An isoleucine on a strand of the bacterial chemotaxis protein CheW sits among valines, a leucine and another isoleucine, forming a hydrophobic patch with polar and charged neighbors. A helical minibinder of 75 residues lays its fourth helix across this patch.

Target sequence: MSVESLELSPSDMLHADTNQYLTFMLNGEEYGVEILRVQGIQGWDTVTPIPSSPNYVLGVMNLRGAIVPIIDLRKRFDMESIEFGPTTVIIVVRVENGDKERTIGMVVDAVSEVYRVDEQAVQAMPDFGGAVRADFIKGLSTVDDKMLILLDIDKLLSIKEVMSTAA

Starting binder: GEEEVKKIEKIGKYIKENVKSKEIKKAALDIVENALKFFRGEDKNSKDQPEKASKALFKILLTKLEYLIELDANQ

The two are predicted to dock like this:
């Protein structure tokens, strides 16, 4: 049942689903992250820079009392940078590394949709030499004749990749 | 907006009255409180946000609240 319904029935509340992905645009391609990992979506705003951080770490932002590192996802993937605009958003995600969790914000070009993905139909990422390294990809899925690149945010935003720059 | 706020308030009331686990209730009510601030326009991050982003966020928050309610019921 779509959450766009104006009524919340008991069956809608009891059918929570982990097969749903928030999708977003990055350099003309559509990527996805599991919605249970998404903690928020914010409009772009300036951040407080961190000295001596990698270039893909834009800085930190105070989100409801928590200091959250903000990652430029285009720079993380060695994509060409663009100026941030009206569709630019920060997707706030929970990243897990063993027993540790961190909250990290990802800057993306635009939010797209929330899709349900058939996990059994997810295909392994072939090495086609794309911009995004295959080890950051959970897999590929086709929904409504669009290809979605499903991210492994735990590998992409791992503690060893960002720990030296974030608290 | 008003429609999102009314739905979130309704779910918040349900959580207060029906969720048994103190830990799950706290997590769910924290989501409700932050969502209300956002959709009432009381959060500076809600200003000038693209409509697609706001719609996606609302769907995500409802799904998380439904997940927590089901998690409580299965304990």
């Amino acid at each position: 049942m779509s959450v766009e319904s104006l009524e919340l029935s008991p069956s809608d509340m009891l059918h929570a689903d982990t097969n749903q992905y928030l999708t977003f645009m990055l350099n003309g391609e559509e990527y996805g992250v599991e919605i249970l990992r998404v903690q928020g979506i914010q409009g772009w705003d300036t951040v407080t820079p961190i000295p001596s951080s990698p270039n893909y770490v834009l800085g930190v932002m105070n989100l409801r009392g928590a200091i959250v590192p903000i990652i430029d996802l285009r720079k993380r993937f060695d994509m060409e940078s663009i100026e941030f605009g009206p569709t630019t958003v920060i997707i706030v995600v929970r990243v897990e590394n063993g027993d540790k969790e961190r909250t990290i914000g990802m800057v993306v070009d635009a939010v797209s949709e929330v899709y349900r993905v058939d996990e059994q139909a997810v295909q392994a990422m072939p090495d086609f030499g794309g911009a995004v390294r295959a080890d950051f990809i959970k897999g590929l899925s086709t929904v409504d004749d669009k290809m979605l690149i499903l991210l492994d945010i735990d590998k992409l935003l791992s503690i060893k990749e960002v720990m030296s720059t974030a608290a | 907006g008003e429609e999102e706020v009314k739905k979130i308030e309704k779910i918040g009331k349900y959580i207060k009255e029906n969720v048994k686990s103190k830990e799950i209730k706290k997590a769910a009510l924290d989501i409700v409180e932050n969502a209300l601030k956002f959709f009432r326009g009381e959060d500076k991050n809600s200003k000038d946000q693209p409509e697609k982003a706001s719609k996606a966020l609302f769907k995500i928050l409802l799904t998380k609240l439904e997940y927590l309610i089901e998690l409580d019921a299965n304990q």

All structures and binding effects here are computed rather than measured, and they may be mistaken. Each variant is built on the best design so far and ranked against it. Residues belong to the binder unless marked as the target's.

Q: Loop residue Q49 rests against target I41 and hydrogen-bonds to its backbone, while A56 in helix 4 only grazes target L22, I41, V111 and V114. What does Q49L/A56I do?

A: Predicted binding is far stronger, and this becomes the best design so far. The binder shifts, with L49 against target I41 and Q42, and I56 against target V111. Added hydrophobic burial probably outweighs the lost hydrogen bond and some lost packing by P50 and A53, though neither substitution can be credited alone.

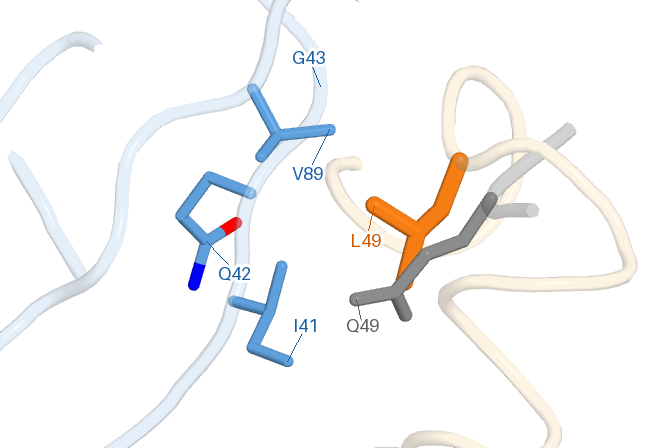
Q49L beside target I41, Q42, G43 and V89, with the old side chain gray, the new one orange and target residues blue. In every panel, a dashed line is a polar contact in that particular model; some don't hold up in repeat predictions, and the text doesn't count them.

Q: K59 in helix 4 forms a salt bridge with target E113 and leans on target V114. How does K59A fare?

A: It is predicted to be tolerated, with no clear gain, so K59 stays. A59 just brushes target L14, but the binder repositions: K7 and K10 pair with target D12 and E7, and N45 hydrogen-bonds to the backbone of target I41. These contacts may offset the loss.

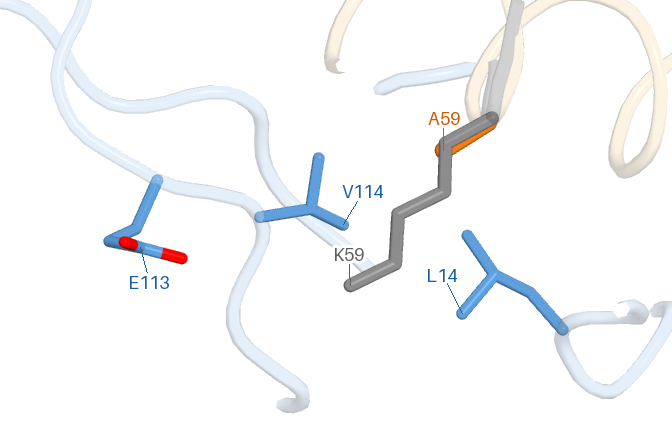
K59A with target L14, E113 and V114.

Q: In helix 4, K52 touches target S112, while K64 lies against target L36 and hydrogen-bonds to the backbone of target V38. What follows from K52L/K64F?

A: The calculation strongly disfavors the variant, and it is dropped. No reliable bound arrangement emerges. Phenylalanine cannot supply lysine's side-chain hydrogen bond, a plausible cause, although K52L may contribute.

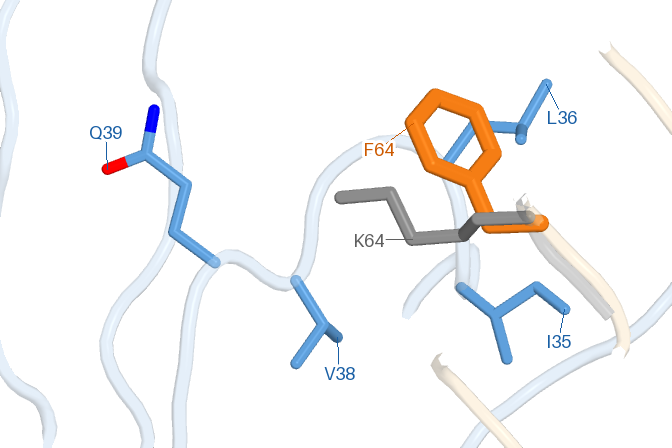
K64F laid onto the earlier design's pose, near target I35, L36, V38 and Q39.

Q: Loop residue D43 makes a salt bridge with target R64, and K64 contacts target L36 and V38. What about D43Y/K64M?

A: By the model, this variant is far less likely to bind, and it is set aside. Its placement on CheW is uncertain. Methionine resembles lysine's hydrocarbon stem but lacks its amino group, and tyrosine lacks aspartate's charge, so either lost polar contact could be responsible.

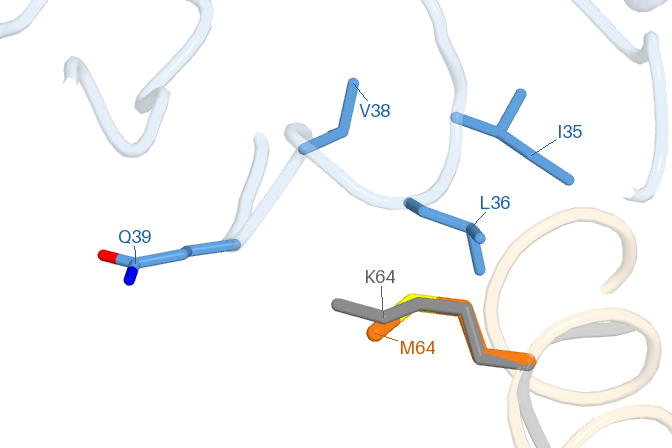
K64M overlaid on the earlier design's pose, with target I35, L36, V38 and Q39.

Q: K52 meets target S112 and K64 meets target L36 and V38, while E66, also in helix 4, has no steady partner. Where does K52Q/K64I/E66H rank?

A: Predicted binding is much weaker, so nothing is kept. The model cannot dock this variant convincingly. All three variants lacking K64 share this result, which suggests that its hydrogen bond matters, though none changes K64 alone.

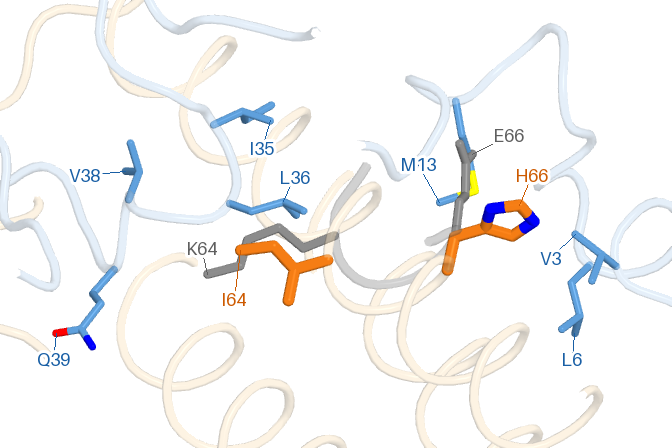
K64I and E66H among target residues including M13, I35, L36 and V38.

Q: N45 in helix 3 touches and hydrogen-bonds to target Q42, and A53 in helix 4 skims target I41, V89 and V111. What is the effect of N45E/A53K?

A: The pair is predicted to be severely damaging and is discarded. With no dependable complex to inspect, the reason is a guess: lysine may force bulk and charge into a hydrophobic space, and glutamate cannot donate hydrogen bonds as asparagine does.

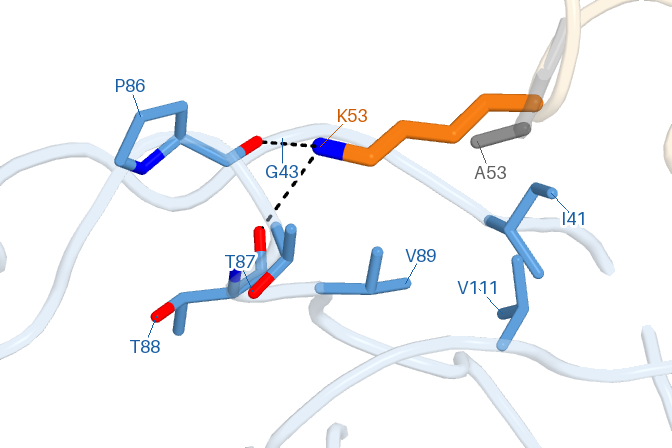
A53K with target residues including I41, T87, V89 and V111.

Q: E70, late in helix 4, makes no consistent contact with CheW. Does shortening it with E70D matter?

A: Predicted binding is essentially unchanged, and E70 remains. D70 touches target L14, but a small charged side chain probably gains little against leucine.

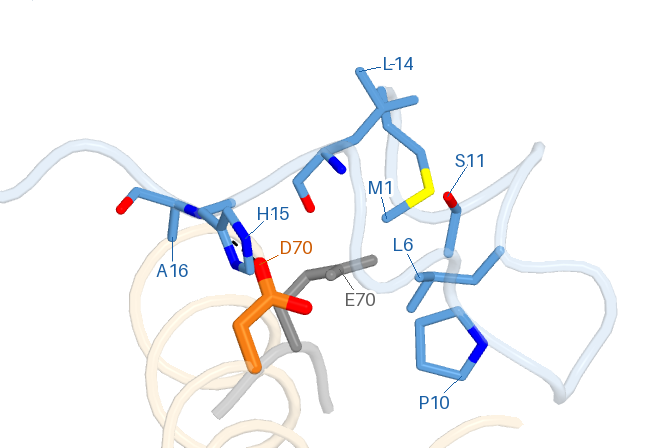
E70D near target residues including L14, H15 and A16.

Q: What if E70K reverses the charge of that unengaged glutamate?

A: The calculation neither favors nor disfavors it, so it is not adopted. K70 reaches target M13, L14 and A16 and hydrogen-bonds to the backbone of target L14. The added contacts do not explain the level result; perhaps this part of the site contributes little.

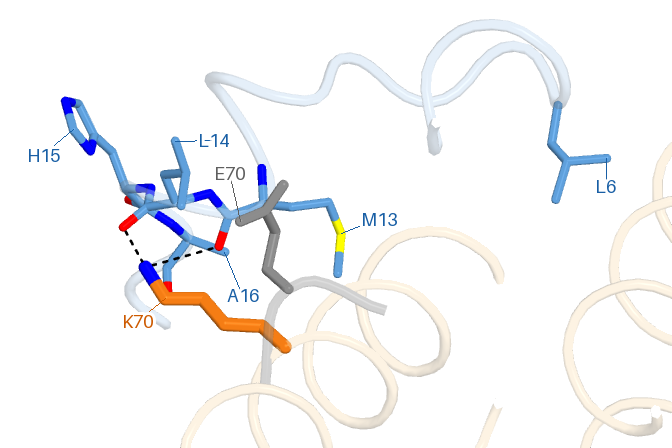
E70K with target L6, M13, L14, H15 and A16.

Q: N45 hydrogen-bonds to target Q42, K52 rests on target S112, and E70 lacks a regular partner. How does N45Q/K52I/E70I compare?

A: It is heavily disfavored by the calculation and goes no further. Q45 makes only glancing contact around target Q42, I52 leaves target S112, and I70 settles against target M13 and A16. The losses at 45 and 52 are the likelier causes, with glutamine perhaps too long to place its amide as asparagine does.

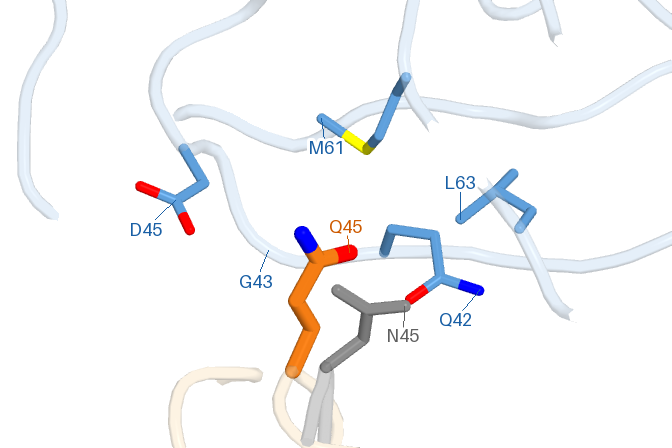
N45Q beside target Q42, G43, D45, M61 and L63.

Q: L49 covers target I41 and Q42. In helix 4, L57 lies over target G40 and I41, and Y67 against target H15, T18 and L36. What happens with L49E/L57A/Y67R?

A: The model finds binding far less likely, and the variant is rejected. It has no well-defined position on the target. Removing both leucines from target I41 plausibly costs hydrophobic burial, but Y67R may share the blame.

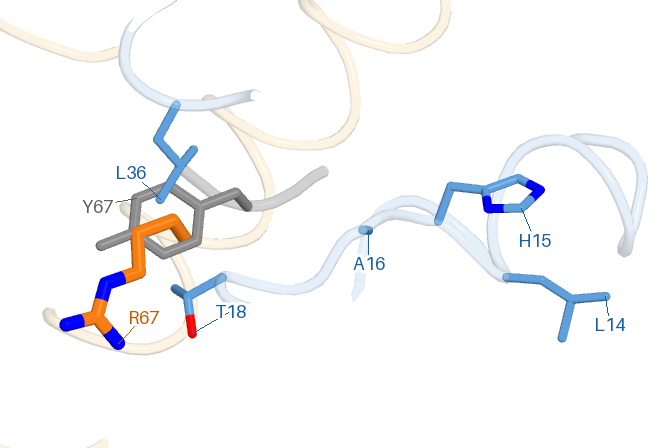
Y67R with target L14, H15, A16, T18 and L36.

Q: K52 sits against target S112. What does K52R, which keeps the positive charge, bring?

A: The substitution is predicted to be tolerated, ranking about level, and lysine is retained. In a shifted pose, R52 hydrogen-bonds to the backbone of target S112 and forms a salt bridge with target E113. The cost of pulling these groups from water may cancel their benefit.

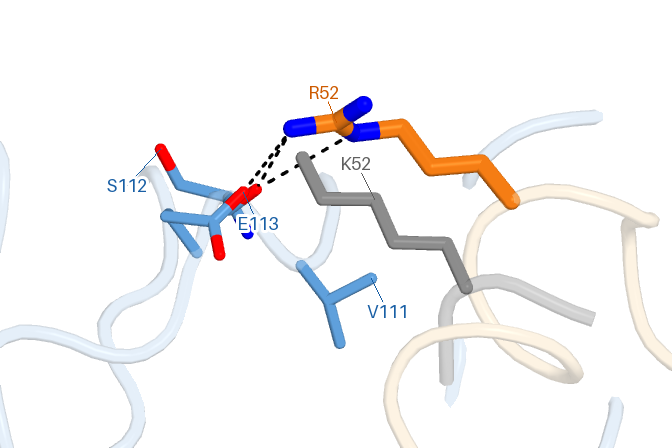
K52R next to target V111, S112 and E113.

Q: N34 in helix 2 lies against R64 in a target loop. How does the model judge N34I?

A: It is predicted to be advantageous and joins Q49L/A56I in the best design so far. I34 still contacts target R64, while I60 picks up target I41 and Y67 picks up target A16. Isoleucine likely suits the hydrocarbon stretch of arginine better than an amide does, though the contacts gained elsewhere may also help.

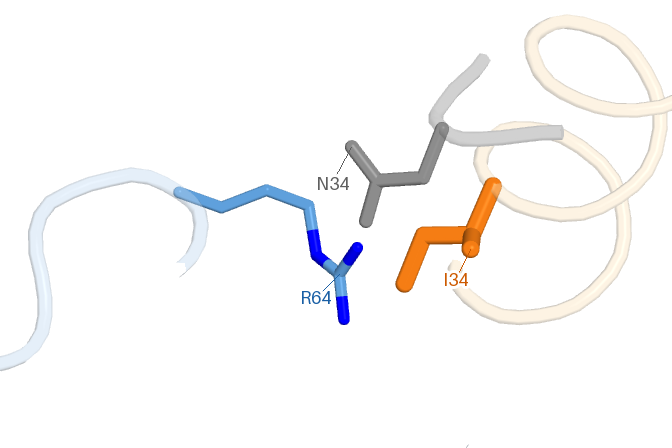
N34I beside target R64.

Q: K44 in helix 3 now has no steady contact, and E66 only grazes target L8. What comes of K44R/E66P?

A: Predicted binding is far weaker, and neither substitution is carried forward. R44 finds no partner, P66 meets target A16, and the binder moves, bringing K64 against target L36 but parting N45 from target Q42. Proline lacks a backbone amide hydrogen and may distort helix 4, although its effect is not isolated.

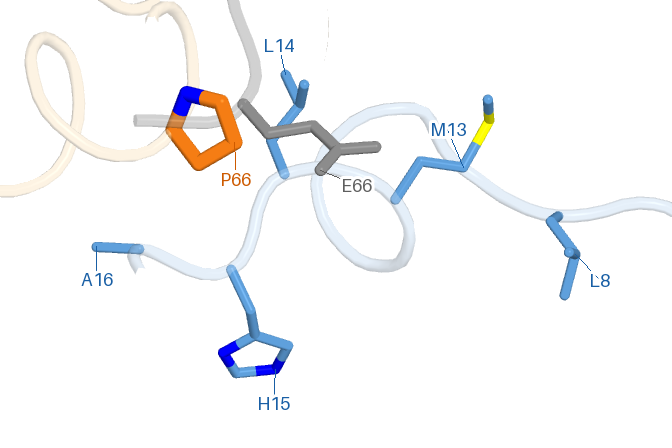
E66P with target L8, M13, L14, H15 and A16.

Q: I60 in helix 4 nestles among target L22, I35, V38 and I41, while neighboring L61 and loop residue S21 have no stable contacts. What does S21D/I60V/L61Y do?

A: The calculation favors it, making it the best design so far. V60 keeps target I35 and V38, Y61 brushes target Q39, and D21 stays unengaged. I56 gains contact with target E113, and K64 adds a hydrogen bond to the backbone of target L36. The smaller valine may let the helix seat better, but the three effects cannot be separated.

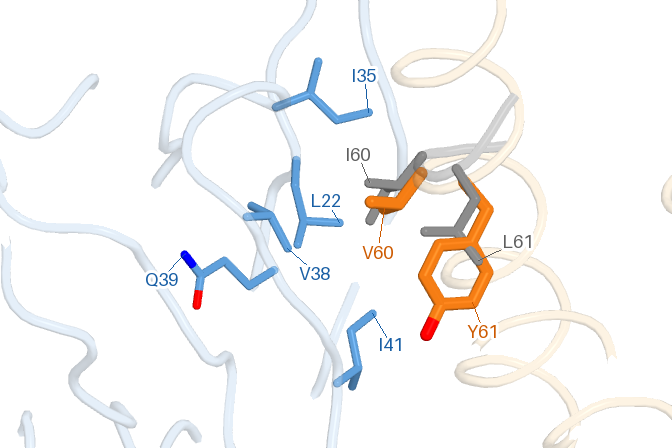
I60V and L61Y with target L22, I35, V38, Q39 and I41.

Q: K10 in helix 1 touches target V3, I56 contacts target I41, V111 and E113, and L57 covers target G40 and I41. How does K10I/I56L/L57W turn out?

A: This variant is much less likely to bind, by the model, and is not kept. I10 loses target V3, L56 trades target I41 for target L22, and W57 extends to target Q39. Elsewhere, I34 separates from target R64 and E70 from target M13. Bulky tryptophan may wedge the surfaces apart, though the other substitutions could also matter.

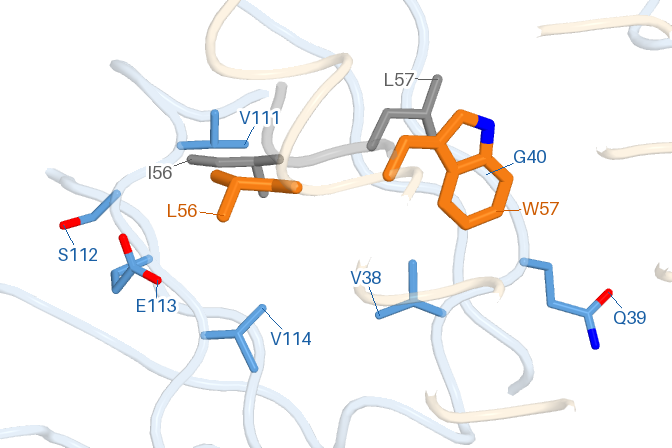
I56L and L57W among target residues including Q39, G40, V111 and E113.

The best design overall carries S21D/N34I/Q49L/A56I/I60V/L61Y. Its predicted binding is far stronger than that of the starting binder, and its interface is modelled with confidence.

Final sequence: GEEEVKKIEKIGKYIKENVKDKEIKKAALDIVEIALKFFRGEDKNSKDLPEKASKILFKVYLTKLEYLIELDANQ

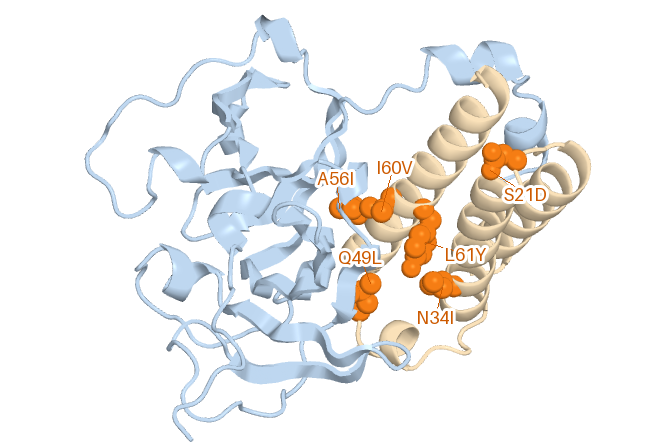
The whole final complex, with the target pale blue, the binder pale orange and side chains that differ from the start as orange spheres.

Against CheW, the predictions favor medium-sized hydrophobic side chains over the central patch: L49, I56 and L57 around target I41, and V60 against target I35 and V38. They also prefer isoleucine to asparagine at 34, beside target R64, the only gain traced to a single substitution.

Around that core, they favor polar side chains that reach the target's backbone: N45 bonds to it at target I41 and G43, besides engaging target Q42, and K64 at target L36 and V38. Position 52 accepts lysine or arginine, while the single substitutions tried at 59 and 70 make little predicted difference.

The calculation disfavors variants with a hydrophobic residue at 64, a replacement for N45, an uncharged residue at 52, charge at 49 or 53, alanine or tryptophan at 57, or proline within helix 4. Each of these warnings comes from combined substitutions, so each marks a likely hazard whose individual cost is unknown.